# Optimizing a nanobody against a bacterial acyl-CoA thioester hydrolase, change by change

The target is an acyl-CoA thioester hydrolase from bacteria.

Target sequence: MQQLKRSAMSETVFSFPVRVYYEDTDAGGIVYYANYLKFFERARTEWLRALGIEQDLLLSKNVAFVVTQVLMDNKKPAKFNELLTVSSQISTLKQASIVFIQKIHNVAGDLVCSATIKVACVAPQEMKARAIPADITEVLSGGR

Starting nanobody (VHH), numbered sequentially rather than by an antibody scheme: EVQLVESGGGLVQAGGSLRLSCVASGITFSLGLNAWYRQPPGNERDWVATIVRGEEYYADSVKGRFTVSRDNAKNTLYLQMNSLEPEDTATYYCWDLTNDIWGQGTLVTVSS

Predicted starting complex, target first:
Amino acid sequence: MQQLKRSAMSETVFSFPVRVYYEDTDAGGIVYYANYLKFFERARTEWLRALGIEQDLLLSKNVAFVVTQVLMDNKKPAKFNELLTVSSQISTLKQASIVFIQKIHNVAGDLVCSATIKVACVAPQEMKARAIPADITEVLSGGR
Amino acid sequence: EVQLVESGGGLVQAGGSLRLSCVASGITFSLGLNAWYRQPPGNERDWVATIVRGEEYYADSVKGRFTVSRDNAKNTLYLQMNSLEPEDTATYYCWDLTNDIWGQGTLVTVSS
């Protein structure tokens, strides 16, 4: 009988700091909400890098991850020059997909934005779904 | 088990100083966000100070009097509180954003 599944999601969380630049803001100096998706993507990229997963190498092997769904909740604005913290964790790891829960906090600890982001593993030359390579699944499920 | 334990609170006279410590176990403080909050008696929990990526941020009410620091080798977050005022009386809490955990708090009482 497997152990309770409730604790698996909370055991590995990756934090990544992001500085808001002028390019991220509208004319009022407020982060345009779509740019939070870029911050989430940077955080996922750096998490994979920290785990030893180099996505340019995966691409050369016809493996890539693409976003297929985003559910995003915007709570509080962020401004030019703020230092934000993006936290990332995996809520679901399947044979060909990953669901991330990602959040952005400001320095006062306020929740700025949260999202559930589903990515699919694809073979980009054919743009077809494929299984996540077993060595990657091993790293993501047990993490070292 | 993952926990944060604050210490260093107590009774101090106005104008005095205290140093609070928050020791983490089961996790390691890193370049991520750690913060101090306080809850004055009968009031909501208020943000006090944050350290993230080696940068320090402070609520206006404590700027110039409080200093947050982190010693990663000792896995400890600190809050140095100088020039204490009766309005600083509160239970002080340590927070780790990455794991979303709080300590149990340490009471600071500043008497006139």

Every structure and outcome here is computed, not measured: the binding changes reflect how a structure prediction model scores the interface of each variant.

## 1. L33M

The first incumbent is the starting design, and this candidate replaces Leu33 in CDR1 with methionine. The change is predicted to weaken binding greatly, so the incumbent stays. Leu33 packs against the target's Val107, whereas the model finds no reliable placement for Met33. Both side chains are hydrophobic and similar in size, so the contacts don't explain why the loss is so large.

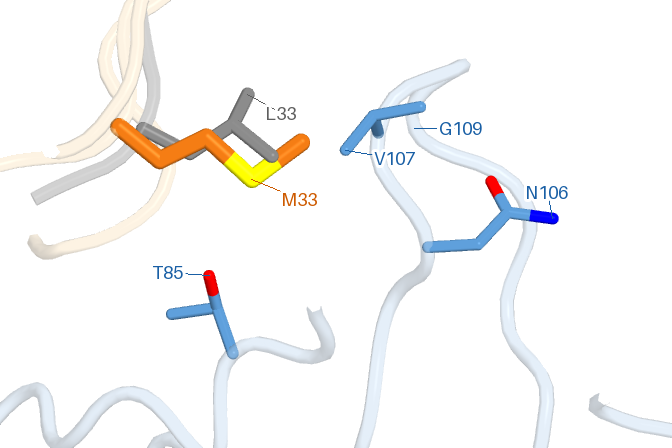
Close-up of L33M, with the old side chain gray, the new one orange and the target's Thr85, Asn106, Val107 and Gly109 blue. In every panel, a dashed line is a polar contact in that particular model; the text goes by what most predictions agree on, which may be fewer bonds.

## 2. L33K

The same CDR1 position now receives a lysine. This is expected to hurt binding badly, and the incumbent keeps its leucine. The packing of Leu33 on the target's Val107 has no dependable replacement, because Lys33 is not placed with confidence. A likely reason is that a long, charged side chain is a poor substitute for a greasy one beside a valine.

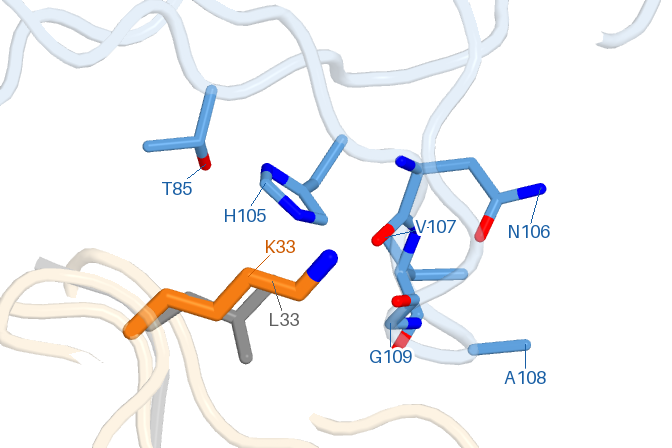
Close-up of L33K, laid onto the earlier design's pose, with the target's Thr85, His105, Asn106, Val107, Ala108 and Gly109.

## 3. L33V

Here Leu33 becomes valine, which is still hydrophobic but shorter. Binding is predicted to weaken sharply, and the incumbent is unchanged. Leu33 reaches the target's Val107; for Val33 the model offers no trustworthy position. The shorter side chain may fill the space less well, though the contacts can't confirm that.

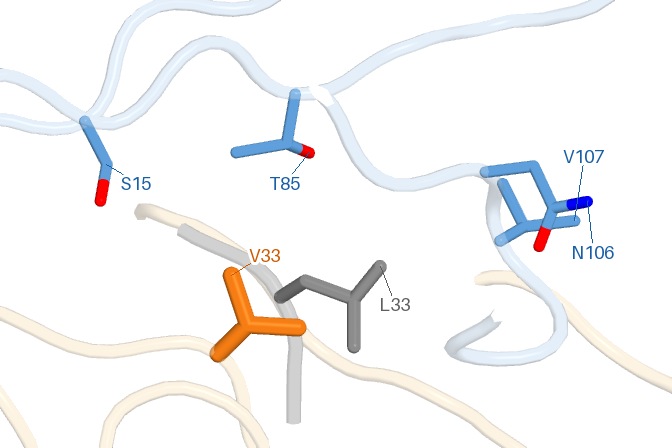
Close-up of L33V, with the target's Ser15, Thr85, Asn106 and Val107.

## 4. R53P

This candidate moves to CDR2, where Arg53 becomes proline. The change is expected to hurt a great deal, so it is not carried forward. In the incumbent, Arg53 lies against the target's Pro17, and Pro53 has no well-defined placement. Proline is unusually rigid, so it may disturb the shape of the loop, which would matter more than the one contact given up.

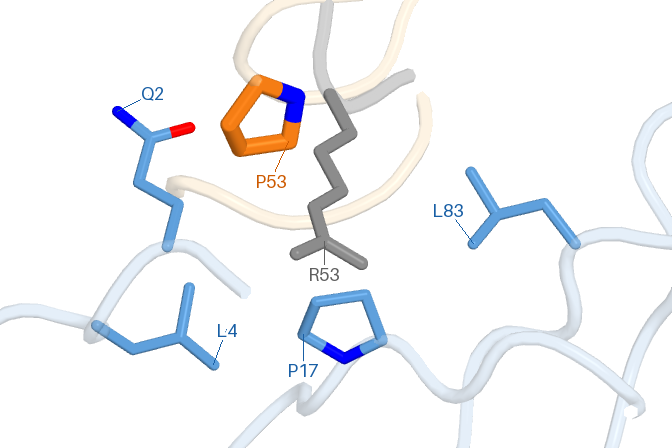
Close-up of R53P, with the target's Gln2, Leu4, Pro17 and Leu83.

## 5. R53S

The same arginine is replaced by serine. This change is predicted to strengthen binding, and the candidate becomes the incumbent. Arg53 packs on the target's Pro17, while the much smaller Ser53 only grazes Pro17 and Leu83. Better predicted binding with less contact suggests that the bulky, charged arginine adds little here, since it has no acidic partner on the target.

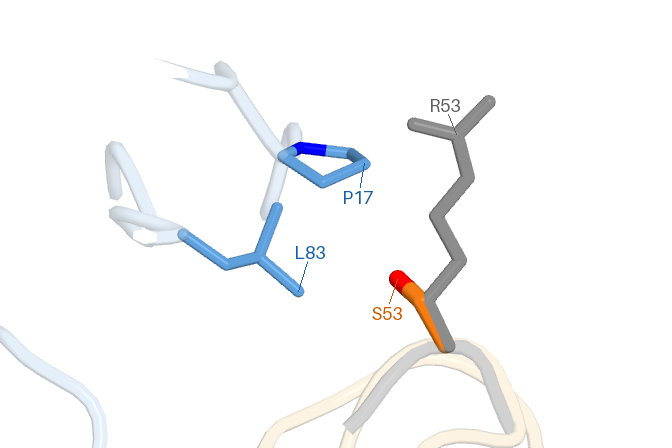
Close-up of R53S, with the target's Pro17 and Leu83.

## 6. L97K

Attention shifts to CDR3, where Leu97 becomes lysine. Binding is predicted to drop steeply, so the incumbent, now carrying Ser53, stays. Leu97 packs on the target's Thr85 and His105, and the model can't place Lys97 with any assurance. Swapping a hydrophobic side chain for a charged one probably forfeits that packing without a partner to repay it.

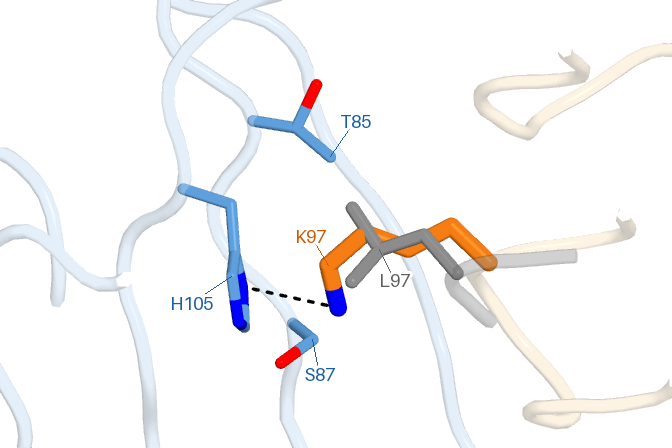
Close-up of L97K, with the target's Thr85, Ser87 and His105.

## 7. L33H

This candidate returns to CDR1 and puts histidine at position 33. The change is expected to help greatly, and it becomes the incumbent. Leu33 packs only on the target's Val107. His33 keeps that contact, packs on Thr85 as well, and forms a hydrogen bond to Thr85. Histidine is both flat and polar, which plausibly lets it serve the valine and the threonine together.

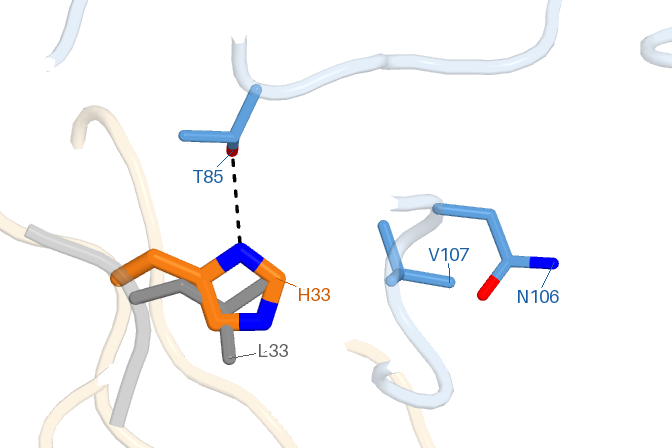
Close-up of L33H, with the target's Thr85, Asn106 and Val107.

## 8. L97Y

Leu97 in CDR3 is changed to tyrosine. It is predicted to weaken binding severely, and the incumbent holds. Yet the local contacts look richer: Leu97 packs on the target's Thr85 and His105, while Tyr97 keeps both, adds Ser87, and hydrogen-bonds to His105 and to the backbone of Thr85. The cost appears elsewhere, as the binder's His33 no longer packs on Val107 and its Trp95 loses Gly109. The larger ring probably unsettles its neighbors.

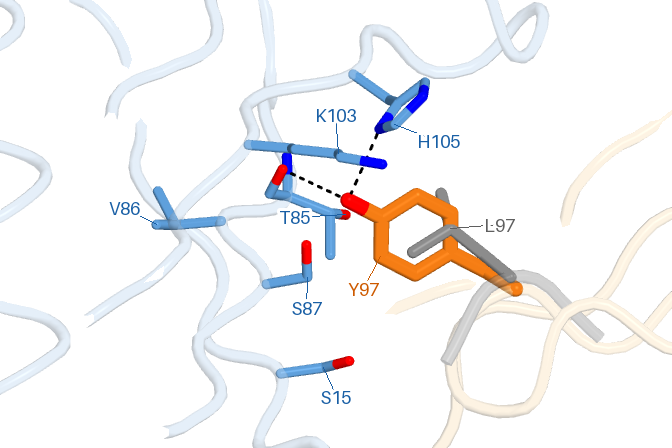
Close-up of L97Y, with the target's Ser15, Thr85, Val86, Ser87, Lys103 and His105.

## 9. V52I

In CDR2, Val52 is extended to isoleucine. Predicted binding is essentially unchanged, so the change is not adopted. Val52 makes only light contact with the target's Leu83, Thr85 and Val107, whereas Ile52 packs properly on Leu83 and Val107. The extra hydrophobic bulk is evidently tolerated, but on its own this added packing doesn't translate into a predicted gain.

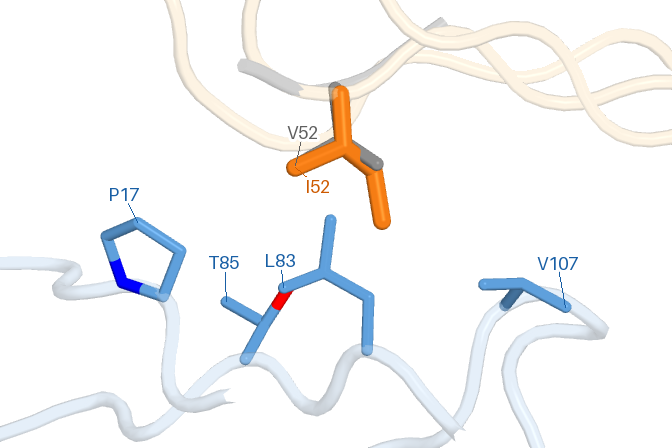
Close-up of V52I, with the target's Pro17, Leu83, Thr85 and Val107.

## 10. T50N, V52Y and T98S

Three changes arrive together: T50N and V52Y in CDR2, and T98S in CDR3. The candidate is expected to bind much more weakly, and the incumbent remains. Thr50 packs on the target's Val107 and its side chain hydrogen-bonds to that residue's backbone; Val52 touches the strand lightly; Thr98 packs on Val13 and hydrogen-bonds to Ser15. None of the three replacements is placed confidently. Bulky Tyr52 may crowd the site, but the blame can't be divided among the changes.

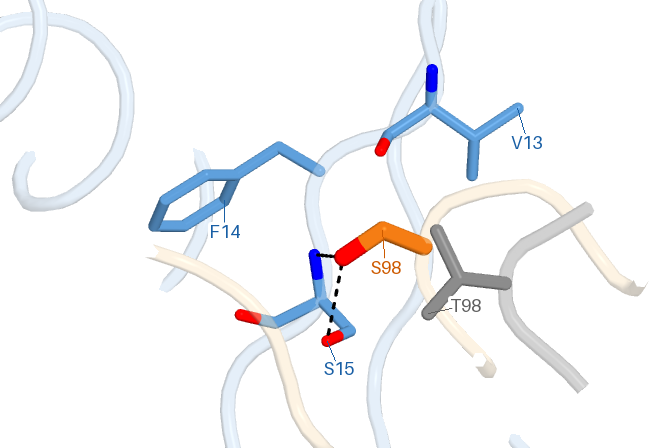
Close-up of T98S, with the target's Val13, Phe14 and Ser15.

## 11. T50S, L97W and T98D

This candidate combines T50S in CDR2 with L97W and T98D in CDR3. Binding is predicted to suffer heavily, and nothing is carried forward. The incumbent's Thr50 contacts Val107, Leu97 packs on Thr85 and His105, and Thr98 engages Val13 and Ser15, all on the target. The model has no firm position for any of the new side chains. One plausible problem is the negative charge of Asp98 next to hydrophobic Val13, though the three changes aren't separated.

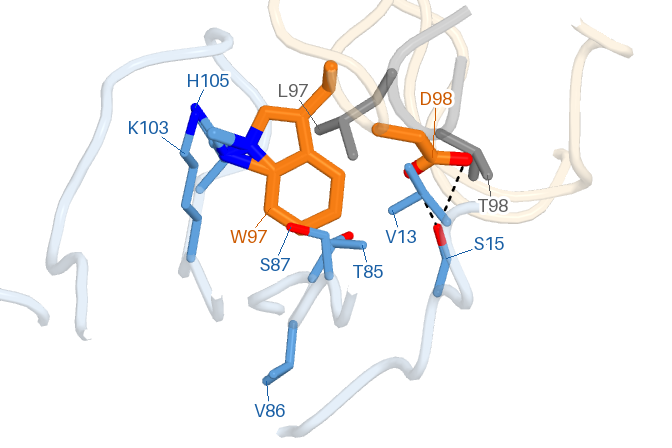
Close-up of L97W and T98D, with the target's Val13, Ser15, Thr85, Val86, Ser87, Lys103 and His105.

## 12. Y57Q, L97I and T98V

Now Y57Q in CDR2 joins L97I and T98V in CDR3. The set is expected to hurt binding strongly, so the incumbent stands. There, Tyr57 hydrogen-bonds to the target's Arg19 and packs on Leu83 and Val107, while Leu97 and Thr98 hold their usual contacts. All three replacements lack a dependable pose. Gln57 gives up an aromatic ring and Val98 a hydroxyl, either of which could matter; the combination doesn't say which does.

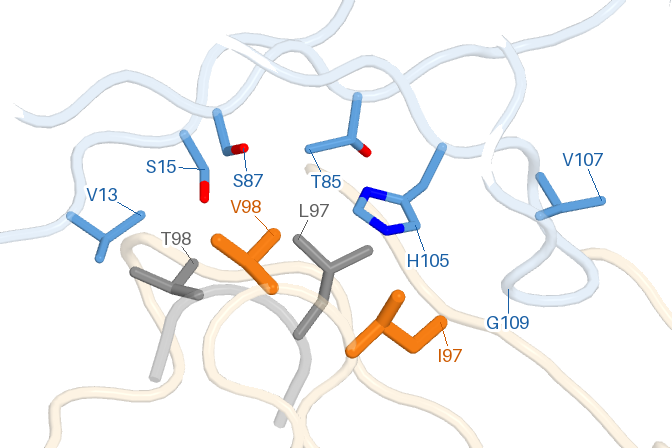
Close-up of L97I and T98V, with the target's Val13, Ser15, Thr85, Ser87, His105, Val107 and Gly109.

## 13. T98I

Thr98 in CDR3 becomes isoleucine, with no other change. The candidate is predicted to bind less well, a clear loss but not a drastic one, and the incumbent stays. Thr98 packs on the target's Val13 and hydrogen-bonds to Ser15. Ile98 packs on both residues but can't make the hydrogen bond, having no polar group in its side chain. That missing bond is the likeliest reason for the loss.

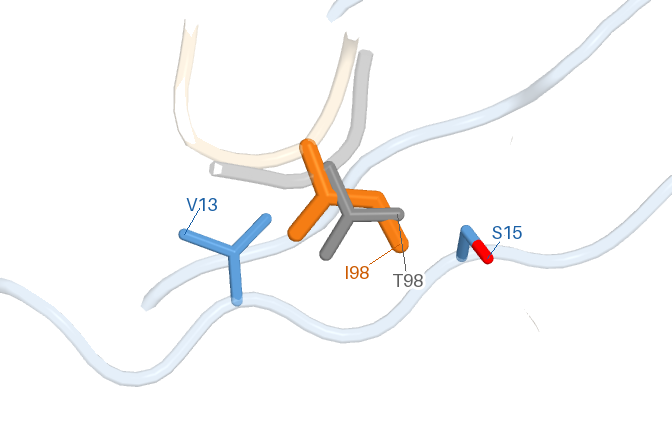
Close-up of T98I, with the target's Val13 and Ser15.

## 14. Y57K

Tyr57 in CDR2 is replaced by lysine. This is predicted to weaken binding dramatically, and the incumbent keeps its tyrosine. Tyr57 hydrogen-bonds to the target's Arg19 and packs on Leu83 and Val107. Lys57 retains only Val107 and brings a positive charge close to Arg19, which is also positive. The binder's Ser53 gains packing on Pro17, but repulsion between the like charges probably outweighs it.

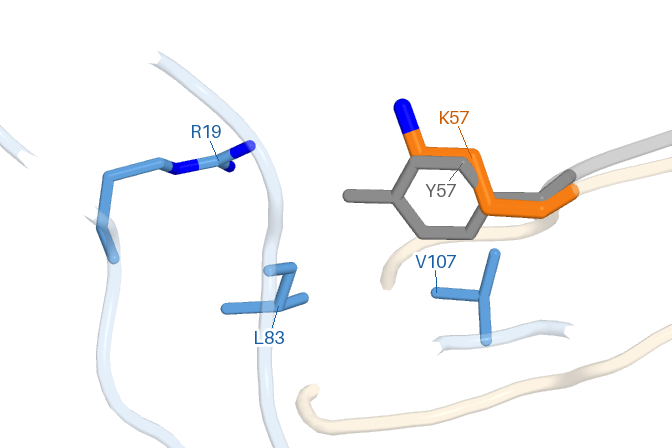
Close-up of Y57K, with the target's Arg19, Leu83 and Val107.

## 15. H33Y, E55F and T98V

This candidate joins H33Y in CDR1, E55F in CDR2 and T98V in CDR3. It is expected to lose a great deal of binding, so the incumbent is retained. His33 bonds to the target's Thr85 and packs on Val107, Glu55 forms a salt bridge with Arg19, and Thr98 bonds to Ser15. None of the new side chains settles into a credible position. Phe55 can't replace the negative charge facing Arg19, a probable cost, but the changes can't be judged singly.

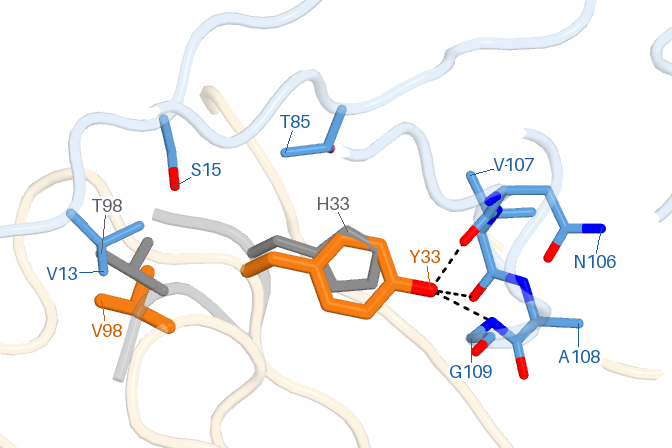
Close-up of H33Y and T98V, with the target's Val13, Ser15, Thr85, Asn106, Val107, Ala108 and Gly109.

## 16. L97N

Leu97 in CDR3 becomes asparagine. Binding is predicted to fall markedly, and the incumbent is kept. Leu97 packs on the target's Thr85 and His105; Asn97 swaps that packing for a hydrogen bond to His105, while the binder's Thr98 adds packing on Ser15. The small polar side chain likely gives up more hydrophobic contact than one hydrogen bond returns.

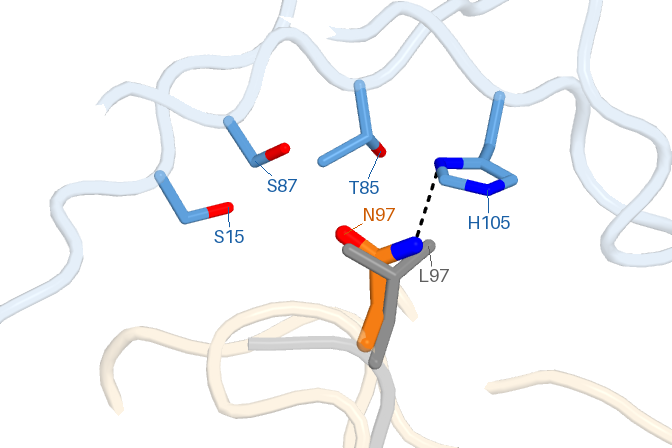
Close-up of L97N, with the target's Ser15, Thr85, Ser87 and His105.

## 17. V52I, S53G and Y57F

Three CDR2 changes come together: V52I, S53G and Y57F. The candidate is predicted to strengthen binding, and it becomes the incumbent. Ile52 packs on the target's Leu83, where Val52 made only light contact. Gly53 has no lasting contact, replacing a serine that had little. Phe57 keeps Tyr57's packing on Leu83 and Val107 but drops the hydrogen bond to Arg19. V52I alone made no difference earlier, so the gain may come from the other changes or from the combination; the contacts don't settle it.

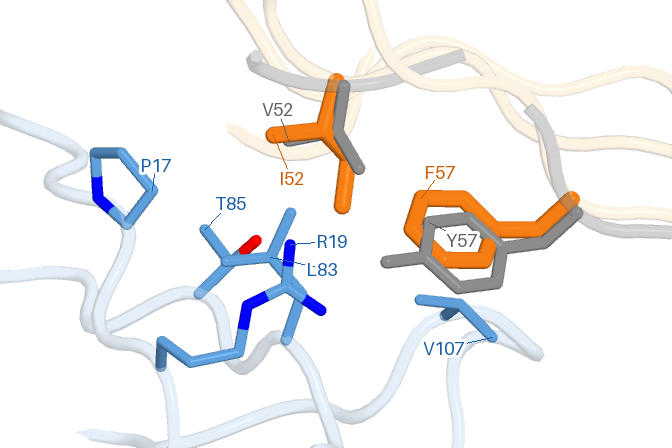
Close-up of Y57F and V52I, with the target's Pro17, Arg19, Leu83, Thr85 and Val107.

## The final design

The overall best is the candidate from trial 17. It differs from the start by L33H, V52I, R53G and Y57F, and is predicted to bind much more strongly.

Final sequence: EVQLVESGGGLVQAGGSLRLSCVASGITFSLGHNAWYRQPPGNERDWVATIIGGEEFYADSVKGRFTVSRDNAKNTLYLQMNSLEPEDTATYYCWDLTNDIWGQGTLVTVSS

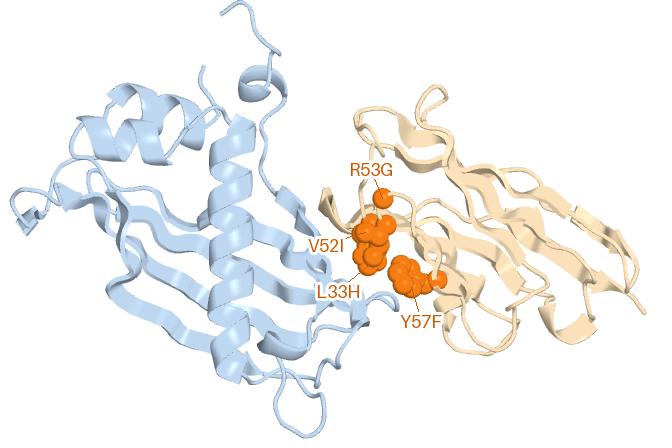
The whole final complex, with the target pale blue, the binder pale orange, and the side chains that differ from the start shown as orange spheres.

## What this target wants from a binder

The predictions favor a mostly hydrophobic surface with a few well-matched polar contacts.

At position 33, they favor histidine, which reaches the target's Thr85 and Val107 together. Methionine, lysine and valine all do badly in place of the original leucine, and tyrosine fails in a combination.

Position 97 favors leucine, packed on Thr85 and His105. Lysine, asparagine and tyrosine each lose heavily, even when they gain hydrogen bonds. Tryptophan and isoleucine appear only in losing combinations, so their own effects are unknown.

At position 98, threonine suits both Val13 and Ser15. Isoleucine keeps the packing but loses the hydrogen bond, and binding is expected to drop. Serine, aspartate and valine are untested alone.

In CDR2, position 57 favors an aromatic ring against Leu83 and Val107. Phenylalanine is accepted within a winning set, while lysine, placed near Arg19, is best avoided. Position 53 seems to want something small: serine helps and glycine is accepted in that same set, but proline is strongly disfavored. Position 52 takes valine or isoleucine about equally well.

Glu55 pairs with Arg19, and Thr50 holds the backbone of Val107. Both look worth keeping, although they were changed only alongside other residues. Tyr37, Trp47 and Trp95 complete the interface at Val107, Ala108 and Gly109; they were never varied, so their importance is inferred from contacts alone.

The broadest caution is that more contacts at one position don't guarantee better predicted binding, as L97Y and V52I both show.